# Reading a nanobody's interface with PncC

The starting design was a nanobody modelled against the bacterial nicotinamide-nucleotide amidohydrolase PncC. It lay across the target's C-terminal helix and a neighbouring strand.

Target sequence: MPSLKQMASPIGGLLKERGQTVSVSESATGGLISAALLSLPGASTYFVGGATVYTQIARRGILRFNDAQVQMQGSTEQYATLAAATIREILGTDWAIGESGAAGPGGNRYGNPAGYVALAVVGPSSATRVLQTDNDDREKNMWIFAQFALELLYDTVRES

Starting nanobody: EVQLVESGGGLVQPGGSLRLSCAASGFTFSDYAMSWVRQAPGKGLEWIGRIFKFGGAIYNPSLESLVTISRDNSKNTLYLQMNSLRAEDTATYYCARIPRLVDANNRLDADYWGQGTTVTVSS

Structure prediction before any mutation:
Amino acid sequence: MPSLKQMASPIGGLLKERGQTVSVSESATGGLISAALLSLPGASTYFVGGATVYTQIARRGILRFNDAQVQMQGSTEQYATLAAATIREILGTDWAIGESGAAGPGGNRYGNPAGYVALAVVGPSSATRVLQTDNDDREKNMWIFAQFALELLYDTVRES
Amino acid sequence: EVQLVESGGGLVQPGGSLRLSCAASGFTFSDYAMSWVRQAPGKGLEWIGRIFKFGGAIYNPSLESLVTISRDNSKNTLYLQMNSLRAEDTATYYCARIPRLVDANNRLDADYWGQGTTVTVSS
């Protein structure tokens, strides 16, 4: 498993070079995406902030979702996109990541098995991805999800 | 042109270990996630695992205790370490390149495959 710095070094360098900023809305990753992004010296140049939005209460309190948005099905590309777009608007960043998934050991109430995650990157361009690890190890899945999110961000920013 | 060349296969006794290599050329290796897949004689493809471009790996749960995937981006090389080999591990082993910007919910998605290297586990 790569370190926080190893996961973030490619994207941190790219954002710093471009003078662009990023924000993060995390759910199953618990803050690991944000931890990776801020792990590099000088991270305040590109990382504005992140939130762990784990519950419907957090959707309302942190992301300021209305009633329909609070009820939206999690672990979907549509939810991840909404979460990314919302944190991007709140924090005024060029890019944002949205993440929602089921780290395990159980699946989520939406019928997704453990090891499933939906990811979104929004900004000057946009992309979504899903991943199924087929593993129910909660902590291992949290790290894998964070790594995949940072890969998606890197690929999306570089291709823009 | 994209090329993936597996090596390190051969005859090994049960309980033995083997390290397979996959030499990559014709593309920027560090930009791509990679996978290992095997095919036993007369059987379908069995996914072994994938490695992210930054070094973390996901494994087929049935094989996770027996295998380790690694990569050396400075040498453009992907590795598969296999331990405690059994007769049922006899197969042709392929490395494969995973296309960028695709979902990772289909284990066998790949845009380029190597020719394979054959491992035979026999007493």
């Amino acid at each position: 498993m790569p370190s926080l710095k190893q996961m973030a070094s490619p994207i941190g360098g790219l954002l710093k070079e471009r003078g662009q900023t990023v924000s993060v809305s995390e759910s199953a990753t618990g803050g690991l995406i944000s931890a990776a992004l801020l792990s590099l010296p000088g991270a305040s140049t590109y990382f504005v902030g992140g939130a762990t939005v784990y519950t419907q209460i957090a959707r309302r309190g942190i992301l300021r979702f209305n009633d329909a948005q609070v009820q939206m099905q999690g672990s979907t590309e549509q939810y991840a996109t909404l979460a990314a777009a919302t944190i991007r608007e709140i924090l005024g960043t060029d890019w944002a990541i949205g993440e929602s998934g089921a780290a395990g050991p159980g699946g989520n109430r939406y019928g997704n098995p453990a090891g499933y995650v939906a990811l979104a990157v929004v900004g000057p361009s946009s992309a979504t991805r899903v991943l199924q690890t087929d593993n129910d190890d909660r902590e291992k899945n949290m790290w894998i999800f964070a790594q995949f999110a940072l890969e998606l961000l890197y690929d999306t920013v570089r291709e823009s | 042109e994209v090329q993936l060349v597996e090596s390190g296969g051969g005859l090994v006794q049960p309980g033995g270990s083997l390290r397979l290599s996959c030499a990559a050329s014709g593309f920027t290796f560090s930009d791509y996630a990679m996978s290992w897949v095997r095919q036993a004689p007369g059987k379908g493809l069995e996914w072994i695992g994938r490695i992210f471009k930054f070094g973390g790996a996901i494994y087929n749960p049935s094989l996770e205790s027996l295998v380790t995937i690694s990569r050396d981006n400075s040498k453009n090389t992907l590795y598969l370490q296999m331990n405690s080999l059994r007769a049922e591990d006899t197969a042709t082993y392929y490395c494969a390149r995973i296309p960028r910007l695709v979902d990772a919910n289909n284990r066998l998605d790949a845009d380029y495959w190597g020719q394979g290297t054959t491992v035979t586990v026999s007493s």

All structures and binding outcomes here came from computational prediction, not measurement. Residues are numbered sequentially along each chain, without an antibody numbering scheme.

The nanobody's CDR2 loop covered target helix residues I144, Q147, F148 and E151, while D31 in CDR1 paired with target R158. CDR3 stretched from the end of that helix along the strand carrying target R129 to Q132. Each trial was built on, and compared with, the best design so far, called the baseline.

## CDR2 and CDR3 along the C-terminal helix

Trial 1, F54Y in CDR2, was predicted to weaken binding greatly. F54 had rested against target P10 and E151, and the variant could not be placed reliably. Tyrosine adds only a hydroxyl, so this spot may have lacked the room or the hydrogen-bond partner that the group needs.

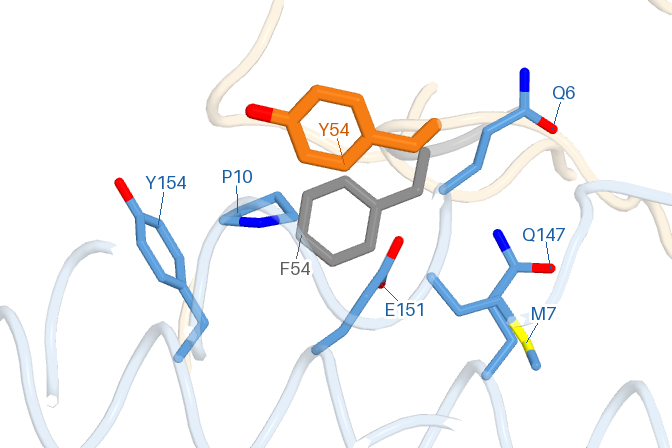
F54Y, with the old side chain in gray, the new one in orange and target residues, including P10 and E151, in blue. Only one of the repeated predictions is pictured each time, with dashes for its possible hydrogen bonds; the description keeps to bonds found in a majority of the models.

Trial 2 combined G56T in CDR2 with D103M in CDR3 and gave a far poorer predicted binder. The G56 backbone had hydrogen-bonded to target Q147, and D103 to the backbone of target V130. Methionine removed a negative charge near target E77, but could not replace that hydrogen bond. No dependable pose emerged, and either substitution could have been responsible.

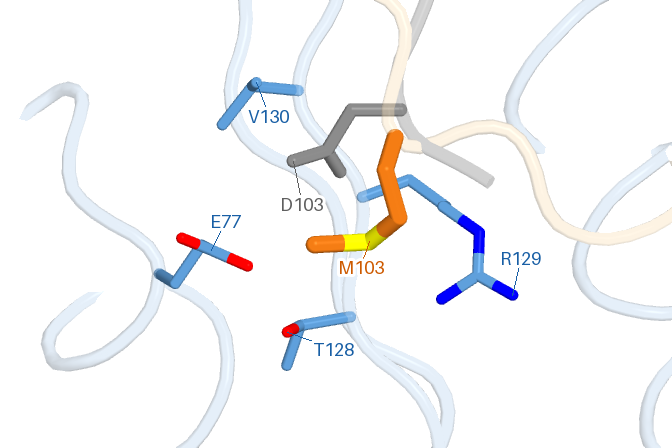
D103M, overlaid on the baseline pose, near target E77, R129 and V130.

In trial 3, the CDR3 pair R100E and L101W was predicted to impair binding severely. R100 had formed a salt bridge with target E159, while L101 lay against target R129, D155 and E159. The variant's placement was uncertain, leaving both charge reversal and tryptophan's bulk as possible causes.

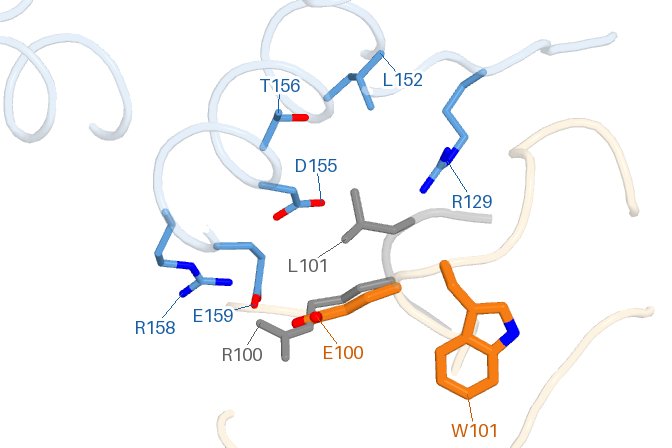
R100E and L101W, overlaid on the baseline pose, among target R129, D155, R158 and E159.

Trial 4, R100D alone, was predicted to bind worse. Arginine had sat close to the like-charged target R158, which might seem to invite an acid. Yet target D155 and E159 were also nearby, and aspartate probably exchanged a salt bridge for repulsion, although there was no reliable pose to confirm this.

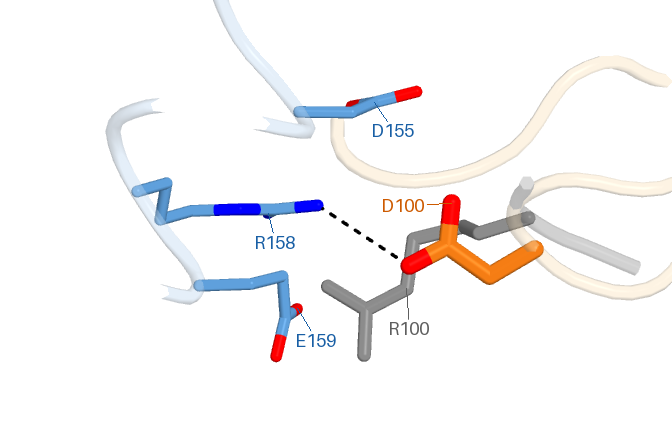
R100D beside target D155, R158 and E159.

Trial 5 paired F52W in CDR2 with R100H and was predicted to be very harmful. F52 had been surrounded by target L131, I144, Q147, F148 and E151, where a larger ring might not fit. Histidine, being mostly neutral, would also be a poor partner for target E159. The complex was poorly defined, and the two effects could not be separated.

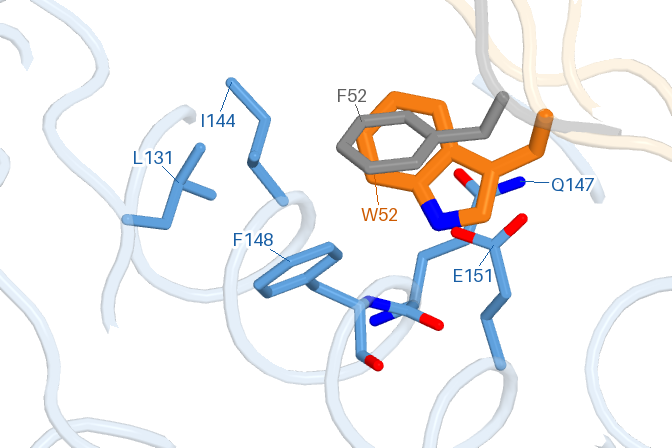
F52W among target L131, I144, Q147, F148 and E151.

Trial 6, R100Y, produced a poorer predicted binder. Its pose was too uncertain to assign contacts. Since neutral tyrosine and acidic aspartate both fell short of arginine, the simplest shared explanation was the lost salt bridge to target E159.

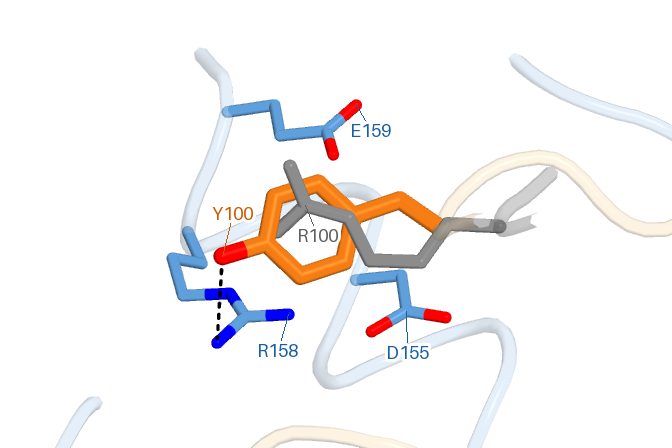
R100Y beside target D155, R158 and E159.

In trial 7, G56T by itself was predicted to weaken binding sharply, so it did not need D103M to do harm. The variant had no settled position on the target. Glycine allows close approach and unusual backbone angles, either of which may have supported its hydrogen bond to target Q147.

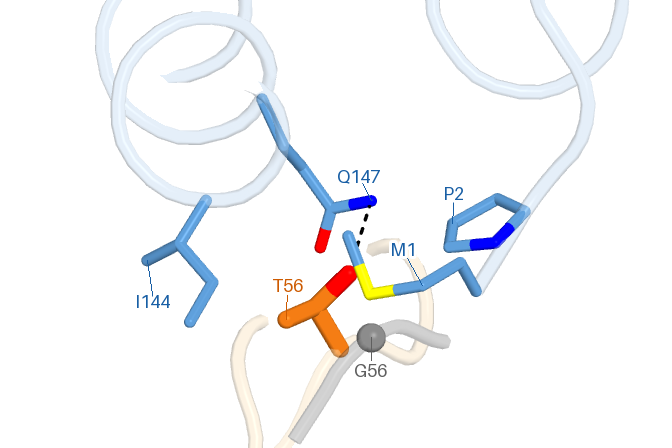
G56T near target M1, P2, I144 and Q147.

Trial 8, L101F, was predicted to improve binding and became the baseline. Phenylalanine kept leucine's backbone hydrogen bond to target R129 and its packing against target R129, D155 and E159. Nearby, binder A104 gained a backbone-to-backbone hydrogen bond with target Q132. The ring may have filled the space between strand and helix more fully, though its unchanged partners left the reason open.

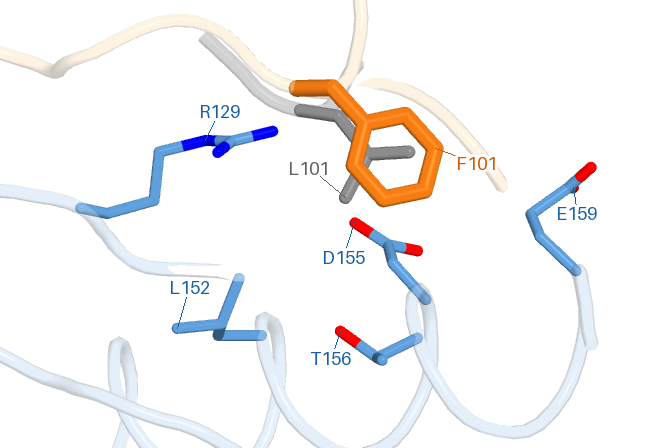
L101F among target R129, L152, D155, T156 and E159.

With G56P, trial 9 was predicted to bind far worse. The backbone bond to target Q147 could not be assessed, as no trustworthy pose remained. Proline restricts the backbone and lacks an amide hydrogen. Taken with threonine, it suggested that this position needed glycine's small size or flexibility.

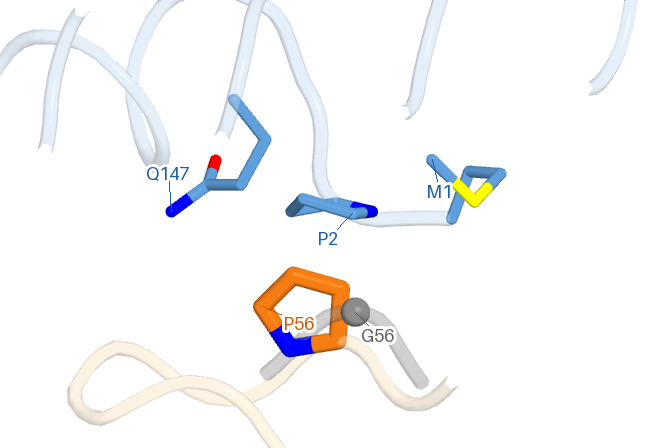
G56P near target M1, P2 and Q147.

## Around target E151 and the neighbouring strand

Trial 10 joined K53L in CDR2 to V102G in CDR3 and was predicted to strengthen binding greatly. Leucine gave up lysine's salt bridge with target D155, kept the contacts with target E151 and added packing against target Y154, a ring well suited to a nonpolar neighbour. G102 lost valine's backbone hydrogen bond to target R129 and made no lasting contact.

Elsewhere, binder R50 gained a salt bridge with target E151, D31 a hydrogen bond to target Y154, and F54 contact with target M7, while binder F52 and F54 shed some earlier contacts. The benefit may have come from this wider resettling, and neither substitution could be credited alone. Both joined L101F in the baseline.

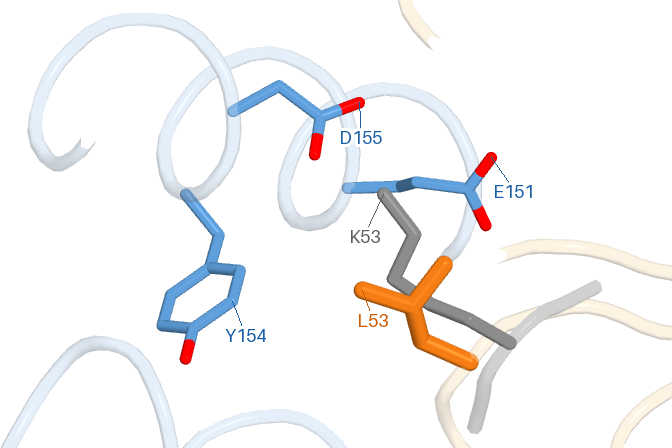
K53L beside target E151, Y154 and D155.

Trial 11, F52E with N105M in CDR3, yielded a much poorer predicted binder. F52 had lain against target I144, Q147 and F148, a largely nonpolar patch where burying a charge would be costly. N105 had hydrogen-bonded to the backbone of target Q132, a role methionine could not fill. With no clear pose, either loss could have explained the result.

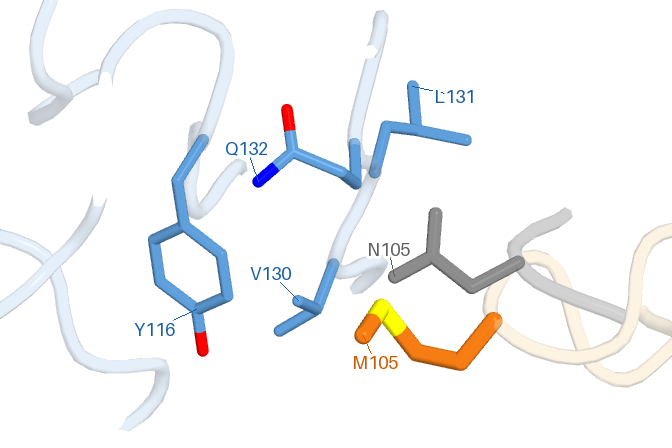
N105M near target Y116, V130, L131 and Q132.

In trial 12, A33V in CDR1 was predicted to impair binding severely. Alanine and valine both only grazed target E151. Binder R100 lost its packing against target D155, while binder D31 and F52 gained contacts. These modest shifts did not explain so large an effect.

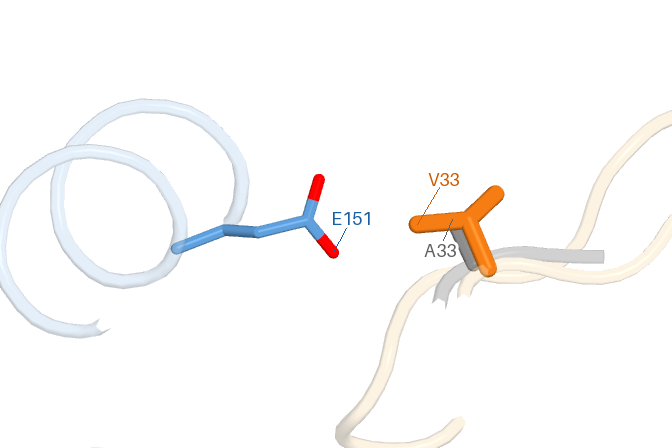
A33V near target E151.

Trial 13, R50L in CDR2, was predicted to be very harmful. Arginine's salt bridge with target E151 disappeared, and leucine found no consistent partner. Binder D31 also lost its bond to target Y154, and F54 its contact with target M7. Despite some gains elsewhere, the charge pair appeared important for holding CDR2 in place.

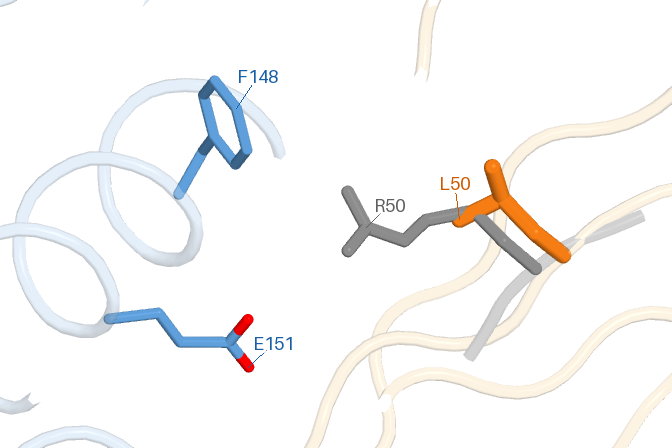
R50L beside target F148 and E151.

## Toward target Q132 and T133

Trial 14, I58F in CDR2, was predicted to bind better and was carried into the baseline. Isoleucine had touched only target I144, whereas phenylalanine also reached target T133 and F148. Binder R50 gained packing against target F148, and L53 traded its contacts with target E151 for packing against target P10. The larger ring probably covered the nonpolar helix face more completely.

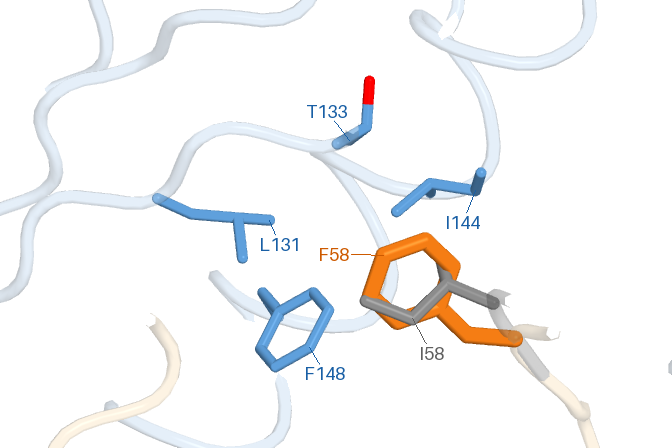
I58F among target L131, T133, I144 and F148.

Trial 15, N105F, was predicted to weaken binding. Asparagine had touched target L131 and hydrogen-bonded to the backbone of target Q132. Phenylalanine spread across target Y116, V130, L131 and Q132 but gave up that bond. The wider contact apparently did not repay the loss of a polar partner for the strand's backbone.

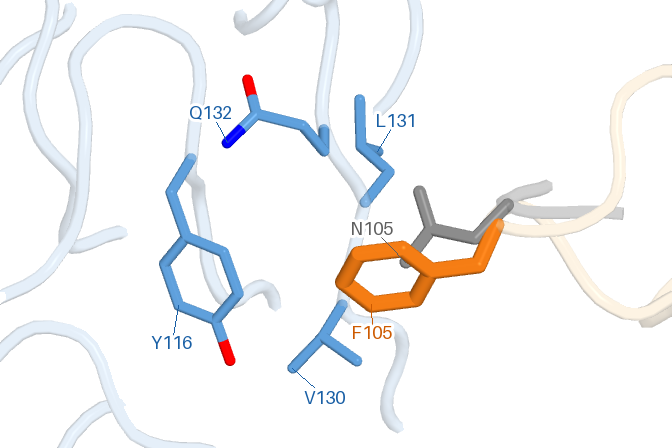
N105F near target Y116, V130, L131 and Q132.

## The interface as a whole

The best design overall was that of trial 14, carrying K53L, I58F, L101F and V102G. It was predicted to bind far better than the start, with a confidently modelled interface.

Final nanobody: EVQLVESGGGLVQPGGSLRLSCAASGFTFSDYAMSWVRQAPGKGLEWIGRIFLFGGAFYNPSLESLVTISRDNSKNTLYLQMNSLRAEDTATYYCARIPRFGDANNRLDADYWGQGTTVTVSS

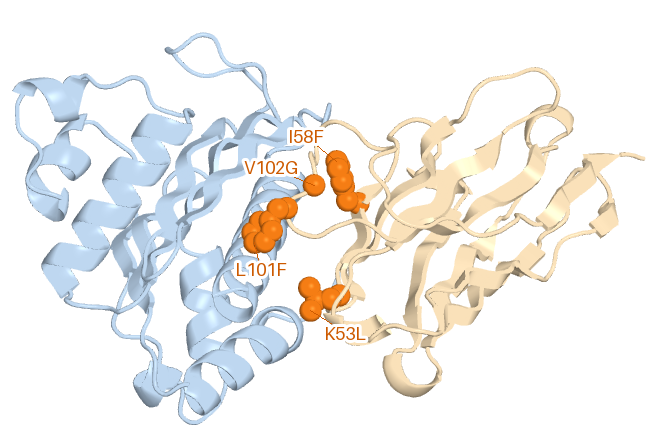
The final complex, with the target in pale blue, the binder in pale orange and the side chains that differ from the start as orange spheres.

The predictions favored nonpolar cover for PncC's C-terminal helix. Binder F52 and F58 lay around target F148, F54 reached toward target M7 and P10, and F101 sat against target A127, L152 and the helix end. Leucine at binder position 53, facing target Y154, was favored together with glycine at 102.

They also favored well-placed polar groups on the binder: arginine at 50 for target E151, arginine at 100 for target E159, and asparagine at 105 for the backbone of target Q132. Binder D31, E64 and R107 formed salt bridges with target R158, K140 and D134, respectively, but were never varied.

The changes they disfavored in the binder were removing the positive charge at 50 or 100, replacing G56, enlarging A33 to valine, adding a hydroxyl to F54 and putting phenylalanine at 105. Replacements of F52 and D103, and tryptophan at 101, fared poorly only in pairs, so the case against them was less certain. Extra aromatic surface was predicted to help where it extended existing packing without sacrificing a side-chain hydrogen bond or salt bridge.